User: The target is chemotaxis protein CheA from Desulfovibrio: MQGNDEVRSLFEEESRERLAAIERGLLDLEKHGADADQAMIHGIFREAHSVKAGANLLGLKSIESLAHKLENVLEMIRRGELTPTGRIVSILLEGLDALQDLLEDLDGSESRDISRPLERLARVESLRR

The starting antibody Fv, numbered sequentially along each chain, is: VH: QVQLVQSGAEVKKPGSSVKVSCKASGGSIYFRAISWVRQAPGQGLEWMGSIKPAIGKINYAQKFQGRVTITADESTSTAYMELSSLRSEDTAVYYCARLGRSGSGHWGQGTLVTVSS VL: DIQMTQSPSSVSASVGDRVTITCRASQGIDLRLNWYQQKPGKAPKLLIYAADYLESGVPSRFSGSGSGTDFTLTISSLQPEDFATYYCQQYGEGITFGQGTKVEIK

Predicted starting complex, target first:
């Protein structure tokens, strides 16, 4: 319990900064669309991946699932399989908001209904080129 | 579940200022924007401005630019709205709210500010 | 600023009626629209977010539709507790509310 609390607190603090970075990146992506910098897309992907990995280690399945879906859509954008339209970015931002809500209440995160953001992200994921 | 609890009603004289607080309980104010919305008696909803601490963003409605100041104190999970140079037409209920894109549109209970001589 | 025009400004309806409220944005806002219900003396309550997502705890008789500039809130079978004022709210650029639609008992 004591060691798990320390790892959990570190995850919370690191993930606060990672989710803020993801949001800034998505807002920039929204402004630039197809002209977005590939290095920035890679950076956003790496932040999402790190949140997913930390959630996995701590058994936080809801956070892991949302981060995984964000990661998958971002990977499609990075590979050129999906154009980051305003609608796609809006769906990513909605998923990010849900993830932020889970992070703000880790104890309640596993019981929160996240089916809608997951469904919207899954529909985007199914748009493979 | 996050709840937004506002400071109590105020009676103010024209020309003075009012500062309303909005405390988030059960969560932080870091990620989600806190917006301020007012409603004059018998009137509709009017957005005044928003703050989003995580990305350092503060936006004001043009109508209130120069008279409204929105701030946040993350250590106490409290947002503030200060409206200066009060006039009688500023009499309204002032709400803080999360007007986000992802649901959980929580509103504070409202703070009545009455501006009268 | 994006202007939001609600229609009608009021509607008189009976319990069980289907009620439709529309909201038009002055420019495209994709799906960036919320719907609220407000009863006298109370804070607004979120019903629908992102144009068509039902908020948790809101009865399924409420639904939202539309994208771009034209949006609709539908109450499929009006109940006594649904007599209220309804607002749309965009978040495409800044924040703007529609002027409201009052739903009254006939």
């Amino acid at each position: 319990m004591q060691g798990n609390d320390e790892v959990r607190s570190l995850f919370e603090e690191e993930s606060r900064e990672r989710l803020a970075a993801i949001e800034r990146g998505l807002l920039d992506l929204e402004k630039h669309g197809a002209d977005a910098d590939q290095a920035m897309i890679h950076g956003i992907f790496r932040e999402a991946h790190s949140v997913k990995a930390g959630a996995n280690l701590l058994g936080l399945k809801s956070i892991e699932s949302l981060a995984h879906k964000l990661e998958n859509v971002l990977e499609m954008i990075r590979r050129g399989e999906l154009t980051p339209t305003g609608r796609i970015v809006s769906i990513l931002l909605e998923g990010l908001d849900a993830l932020q809500d889970l992070l703000e209440d880790l104890d309640g995160s596993e019981s929160r209904d996240i089916s809608r953001p997951l469904e919207r992200l899954a529909r985007v994921e199914s748009l493979r080129r | 579940q996050v709840q937004l609890v506002q400071s109590g009603a105020e009676v103010k004289k024209p020309g003075s200022s009012v500062k309303v607080s909005c405390k988030a309980s059960g969560g932080s104010i870091y990620f989600r924007a806190i917006s301020w919305v007012r409603q004059a008696p018998g009137q509709g909803l009017e957005w005044m401005g928003s703050i989003k601490p995580a990305i350092g963003k503060i936006n004001y409605a043009q109508k209130f630019q120069g008279r409204v100041t929105i701030t946040a104190d993350e250590s106490t999970s409290t947002a503030y709205m200060e409206l200066s140079s009060l006039r009688s037409e500023d009499t309204a209920v002032y709400y803080c709210a999360r007007l986000g894109r992802s649901g959980s549109g929580h509103w504070g209970q409202g703070t009545l500010v009455t501006v009268s001589s | 600023d994006i202007q939001m025009t609600q229609s009608p400004s009021s509607v008189s309806a009976s319990v069980g009626d289907r009620v439709t409220i529309t909201c038009r944005a002055s420019q495209g806002i994709d799906l960036r629209l919320n719907w609220y219900q407000q009863k006298p003396g109370k804070a607004p309550k979120l019903l629908i977010y992102a144009a068509d997502y039902l908020e948790s705890g809101v009865p399924s008789r409420f639904s939202g539709s539309g994208s771009g500039t034209d949006f609709t809130l539908t109450i499929s079978s009006l109940q006594p507790e649904d007599f209220a004022t309804y607002y749309c709210q965009q978040y495409g650029e800044g924040i703007t509310f529609g002027q409201g639609t009052k739903v009254e008992i006939k």

Model: All structures and outcomes here are computed rather than measured, with each effect drawn from comparing predicted interfaces.

User: My colleague thinks VH S104N + VL Y53M binds more poorly than the starting design. Is that true?

Model: No, it is predicted to bind more strongly, and it becomes the baseline. VH Ser104 has no steady contact, whereas asparagine just reaches the target's Asp101 and Arg112. VL Met53 gives up tyrosine's hydrogen bonds to target Arg116 and Arg120 but still lies against both, so packing may suffice there. Either substitution could supply the gain.

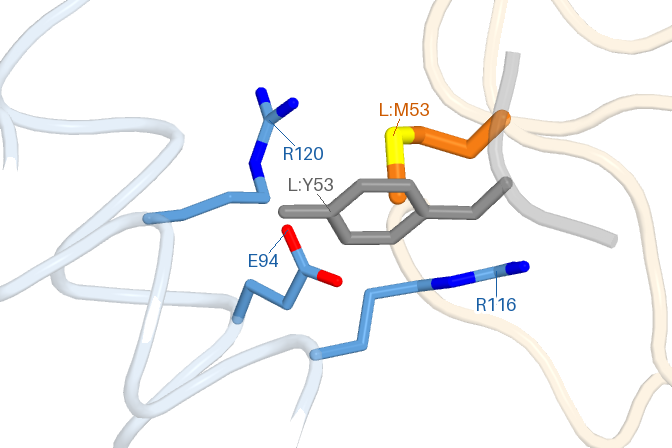
VL Y53M, with the old side chain gray, the new one orange, and target Glu94, Arg116 and Arg120 blue. The close-ups each come from a single predicted structure, whose polar contacts are dashed; only those that persist from model to model count as bonds in the text.

User: Does VH S28T + VH F31I + VH I55Y + VL L54V make a better or a worse binder?

Model: A far worse one, by prediction. The candidate cannot be placed reliably, so its contacts are unknown. In the baseline, VH Phe31 nestles among target Arg16, Leu19, Gln100, Leu103 and Glu104, while VH Ile55 rests on target Glu23 and Arg24. Reshaping both may spoil the fit.

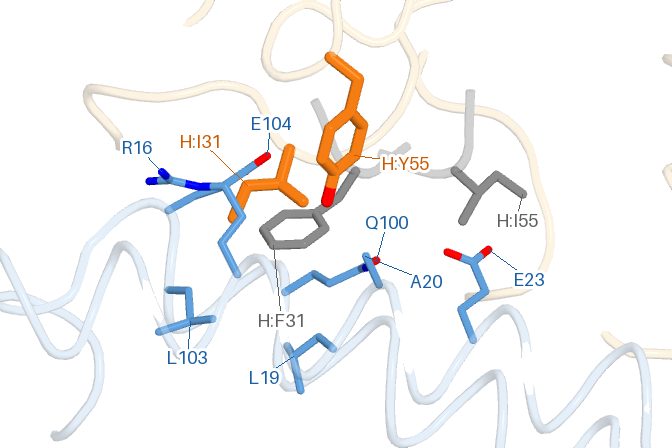
VH F31I and VH I55Y with target Arg16, Leu19, Glu23, Gln100, Leu103 and Glu104.

User: Is VH F31L + VL M53L neutral for binding?

Model: No, it is predicted to be detrimental. VH Leu31 keeps target Arg16 and Gln100 but loses Leu19, Leu103 and Glu104, suggesting that it fills the site less well in this candidate. VL Leu53 packs as methionine does. Elsewhere, some contacts form, but hydrogen bonds to target Asp97, Glu104 and Arg116 disappear.

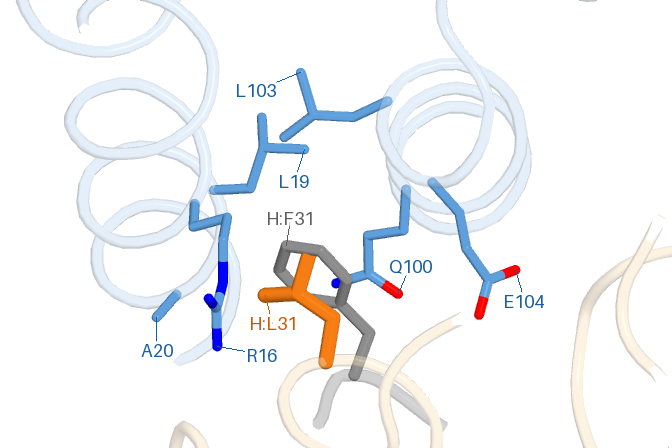
VH F31L with target Arg16, Leu19, Gln100, Leu103 and Glu104.

User: Judge VH S28L + VH R98Y: does binding drop?

Model: Yes, predicted binding drops sharply, and no dependable pose emerges. Leucine cannot reproduce the hydrogen bond from VH Ser28 to target Glu104, and replacing VH Arg98 removes a positive charge near target Asp101. Both may suit this acidic patch poorly.

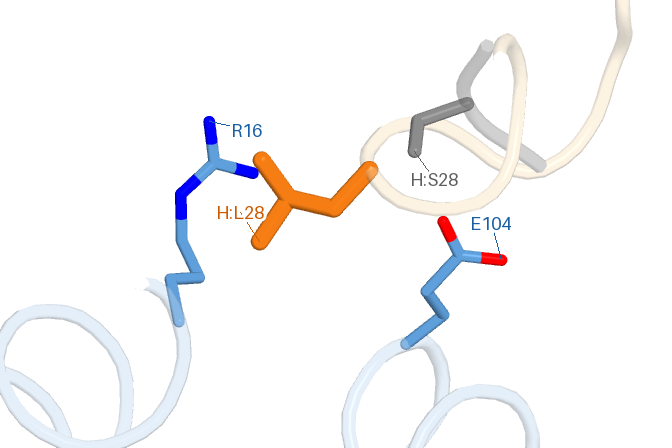
VH S28L, overlaid on the baseline pose, with target Arg16 and Glu104.

User: Is my colleague correct that VH S28R + VH G56D + VL Y49V + VL M53L weakens binding?

Model: Yes, modelled binding is far weaker. VH Arg28 trades the hydrogen bond to target Glu104 for a place near target Arg16, where like charges probably repel. The VL substitutions both lose touch with target Arg116, and VH Asp56 finds no steady partner.

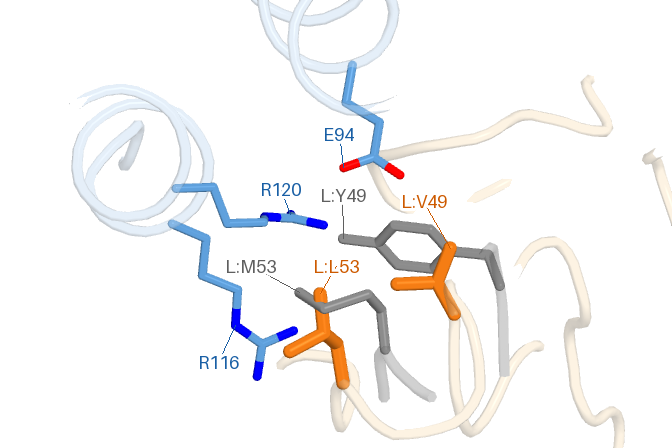
VL M53L and VL Y49V with target Glu94, Arg116 and Arg120.

User: Is the binder better or worse with VH R101P + VH S102A?

Model: Far worse, as computed. VH Arg101 forms salt bridges with target Glu23 and Asp97 and leans on Leu93, while VH Ser102 hydrogen-bonds to that same aspartate. Proline and alanine merely rest against it, and the missing charge and hydroxyl plausibly explain the loss.

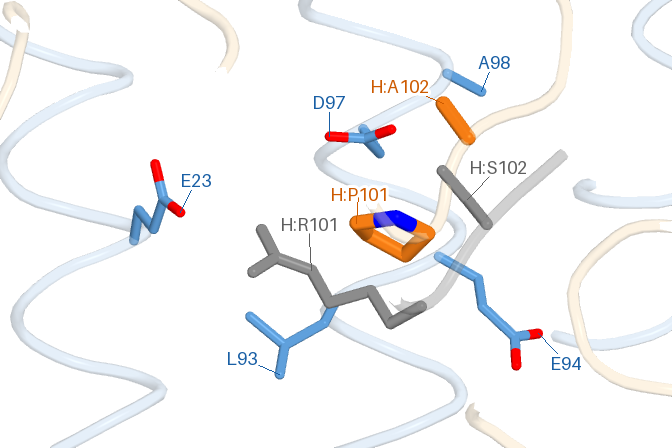
VH R101P and VH S102A with target Glu23, Leu93, Glu94 and Asp97.

User: Is VH R101K + VL L31I a neutral change?

Model: No, it is expected to weaken binding. VH Lys101 stays positive but loses both salt bridges and the contact with target Leu93, perhaps because it lacks arginine's reach and forked tip. VL Ile31 meets target Arg120, whereas leucine grazes target Arg87. Hydrogen bonds to target Glu104 and Arg116 also go.

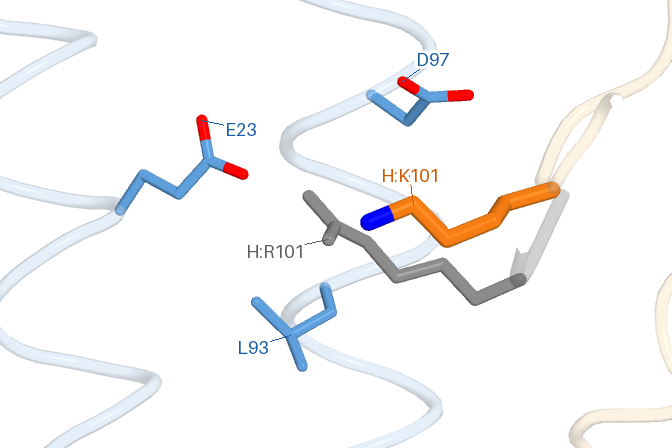
VH R101K with target Glu23, Leu93 and Asp97.

User: Judge VH A54P + VL D30W + VL R32L + VL D52Y: does binding fall?

Model: Yes, it falls steeply in the prediction, leaving the pose uncertain. In the baseline, VL Arg32 pairs with target Glu30, and VL Asp30 hydrogen-bonds to the backbone of target Arg87. Hydrophobic replacements probably fit this charged area badly, though the other substitutions may contribute.

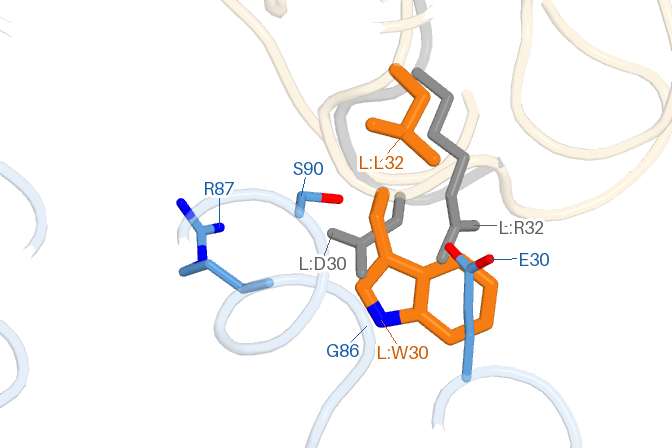
VL D30W and VL R32L, overlaid on the baseline pose, with target Glu30, Gly86, Arg87 and Ser90.

User: My colleague expects VH F31L + VL L31I to bind more poorly than the baseline. Does it?

Model: Yes, the prediction agrees. VH Leu31 again holds only target Arg16 and Gln100, and VH Ser28 loses its hydrogen bond to target Glu104. VL Ile31 settles against target Gly86 and Arg87, but this and the gains elsewhere apparently do not compensate.

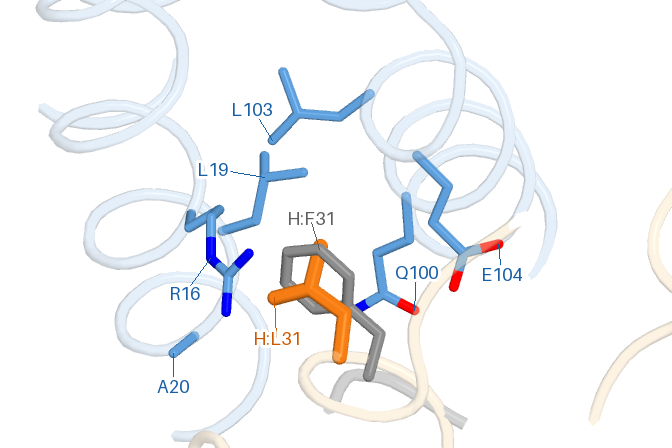
VH F31L beside target Arg16, Leu19, Gln100, Leu103 and Glu104.

User: Does VH Y30P + VH I55Y + VL D30L + VL Y49S improve or worsen the binder?

Model: It greatly worsens predicted binding, with no trustworthy pose to inspect. Proline cannot supply VH Tyr30's hydrogen bond to target Glu17, and VL Leu30 lacks a polar side chain for the backbone of target Arg87. Tyrosine may also be too bulky at VH 55.

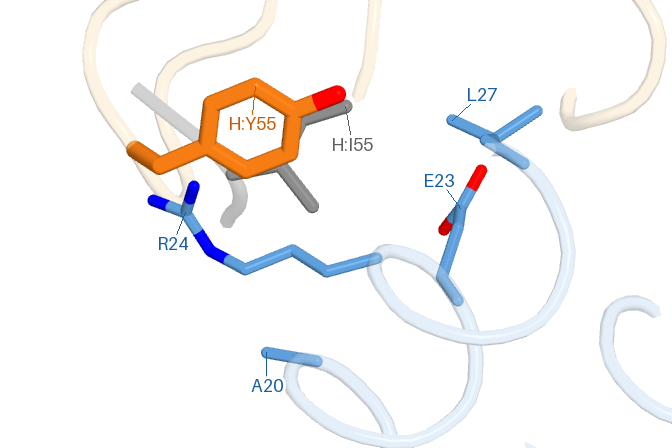
VH I55Y, overlaid on the baseline pose, with target Ala20, Glu23, Arg24 and Leu27.

User: Is VH A54S + VH G100P neutral as far as binding goes?

Model: No, it is predicted to be beneficial, and both substitutions join the baseline. VH Ser54 skims target Ala20 and Arg24 as alanine does, adding Glu23. VH Pro100, like glycine, has no steady contact but may stiffen CDR-H3 in a useful shape. Elsewhere, VH Ser102 now meets target Glu94, and VL Tyr49 hydrogen-bonds to target Arg116.

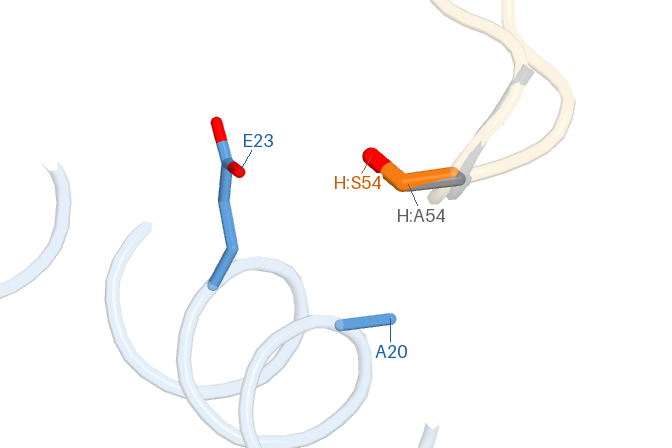
VH A54S with target Ala20 and Glu23.

User: Judge VH R101K + VL M53L: does binding drop?

Model: Yes, computed binding drops. VH Lys101 still lies along target Leu93 and Asp97 but lacks arginine's salt bridges, and VH Arg32 loses its bridge to target Asp101. VL Leu53 keeps methionine's contacts, so the lost charge pairs seem the likelier cause.

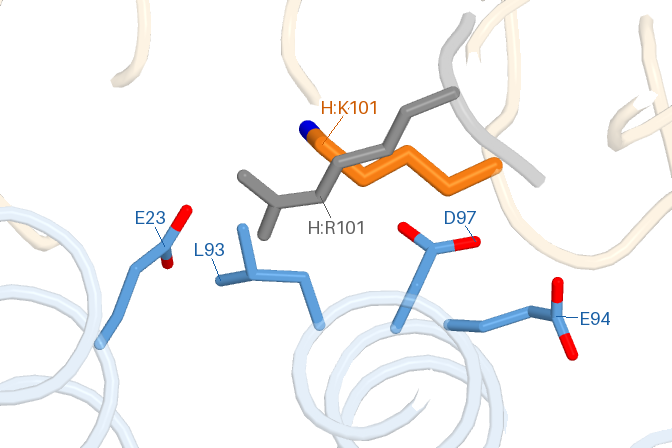
VH R101K with target Glu23, Leu93, Glu94 and Asp97.

User: Does VH Y30R + VL R32F bind more poorly, as my colleague suspects?

Model: Yes, far more poorly by prediction. VH Arg30 lies against target Arg16 as tyrosine does, but brings a like charge. VL Phe32 touches target Glu30 without arginine's salt bridge or its hydrogen bonds to target Gly86 and Ser90. Charge matching appears to suffer at both sites.

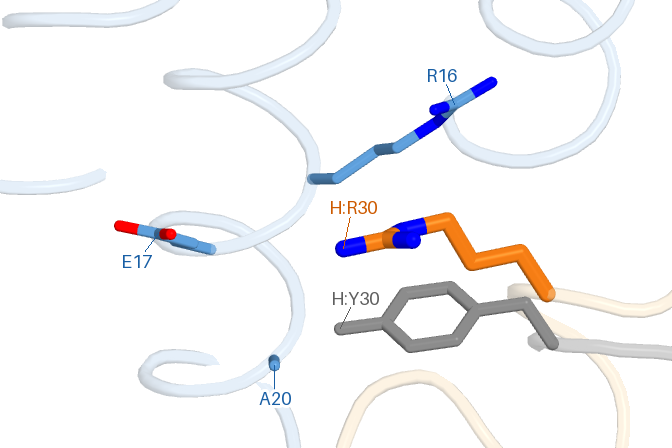
VH Y30R with target Arg16, Glu17 and Ala20.

User: Is VH Y30E + VH R101N a better or a worse binder?

Model: It is predicted to be far worse, and its placement is unresolved. VH Glu30 removes the ring lying against target Arg16 and might repel target Glu17. The short, neutral VH Asn101 cannot form salt bridges with target Glu23 and Asp97.

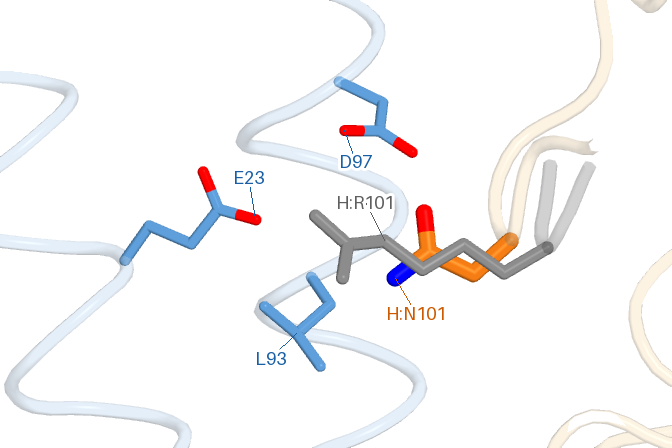
VH R101N with target Glu23, Leu93 and Asp97.

User: Is VH F31L + VH K57L + VH R101K + VL L31I neutral?

Model: No, it improves predicted binding and becomes the baseline. This time VH Leu31 keeps all of phenylalanine's partners and adds a backbone hydrogen bond to target Glu104. VH Lys101 loses the salt bridges but keeps its packing and bonds through its backbone to target Asp97, which VH Arg32 now bridges. VL Ile31 touches target Ser90 as well as Arg87.

Three of these substitutions also appear in losing candidates, and VH 57 has no steady contact before or after. The benefit seems to depend on the combination, and the contacts do not reveal why.

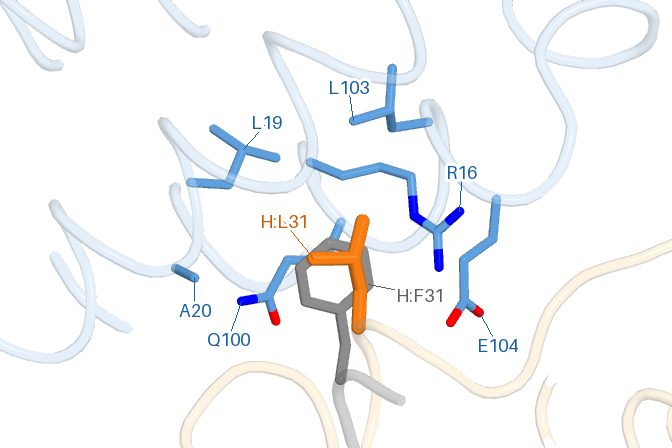
VH F31L among target Arg16, Leu19, Gln100, Leu103 and Glu104.

User: Judge VH I55H + VH R98Y: does binding decline?

Model: Yes, modelled binding declines sharply. VH His55 keeps target Ala20 but loses Glu23 and Arg24. VH Arg98 forms a salt bridge with target Glu104 in this baseline, whereas tyrosine finds no steady partner. CDR-H1 also loses contacts with target Glu17 and Leu19, suggesting that the disturbance spreads.

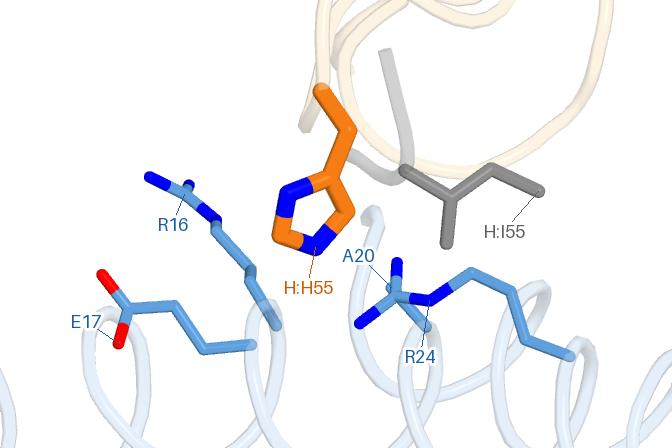
VH I55H, with the earlier binder overlaid on the new pose, beside target Arg16, Glu17, Ala20 and Arg24.

User: My colleague thinks VH G27P + VH P100I weakens binding. Is that so?

Model: Yes, it is predicted to bind far more weakly. VH Pro27 touches target Glu104 more fully than glycine, but VH Leu31 loses target Leu19, Leu103 and its hydrogen bond to Glu104. VH Ile100 loses proline's light contact with target Asp97. Altered loop shapes may be responsible.

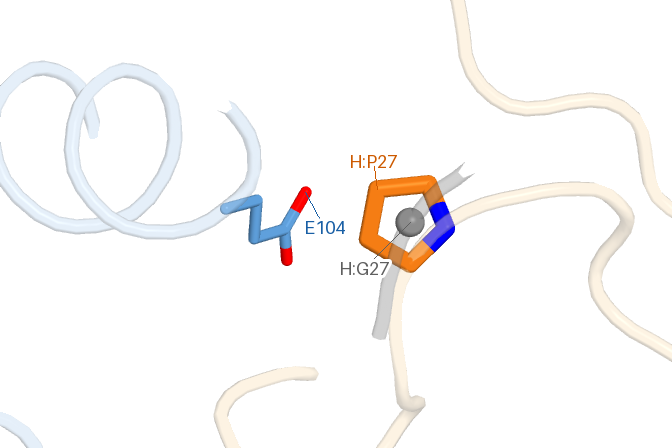
VH G27P with target Glu104.

User: Which design is best overall, and what does this target want from a binder?

Model: The best carries VH F31L + VH A54S + VH K57L + VH G100P + VH R101K + VH S104N + VL L31I + VL Y53M and is predicted to bind far better than the start.

Its sequence is: VH: QVQLVQSGAEVKKPGSSVKVSCKASGGSIYLRAISWVRQAPGQGLEWMGSIKPSIGLINYAQKFQGRVTITADESTSTAYMELSSLRSEDTAVYYCARLPKSGNGHWGQGTLVTVSS VL: DIQMTQSPSSVSASVGDRVTITCRASQGIDIRLNWYQQKPGKAPKLLIYAADMLESGVPSRFSGSGSGTDFTLTISSLQPEDFATYYCQQYGEGITFGQGTKVEIK

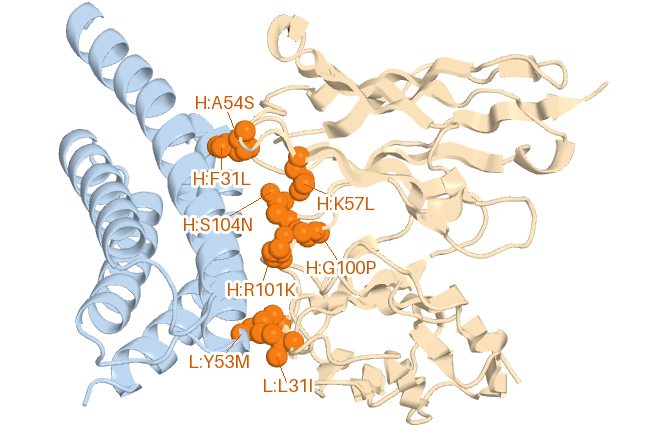
The final complex, with the target pale blue, the binder pale orange and side chains that differ from the start as orange spheres.

The predictions favor positive side chains facing the target's acidic helices. VH Arg32 pairs with target Asp97 and Asp101, VH Lys52 with target Glu23, VH Arg98 with target Glu104, and VL Arg32 with target Glu30. Conversely, the acidic VH Glu74, VL Asp30 and VL Asp52 meet target Arg16, Arg87 and Arg120, respectively.

They also favor close packing: VH Tyr30 against target Arg16 and Glu17, VH Ile55 against target Ala20, Glu23 and Arg24, and VL Met53 against target Arg116 and Arg120. VH 31 suits a hydrophobic side chain that reaches target Leu19 and Leu103, and VH 101 a long, positive one along target Leu93 and Asp97, although leucine and lysine there succeed in only one combination. The small, polar VH Ser102 and VH Asn104 supply hydrogen bonds, and VH Pro100 may steady their loop.

The predictions disfavor arginine near target Arg16, rings at VH 55 or VH 98, hydrophobic replacements for VL Asp30 or VL Arg32, uncharged residues at VH 101, and replacing VH Ser28 or VH Tyr30. Every candidate combines substitutions, so each of these preferences is an inference.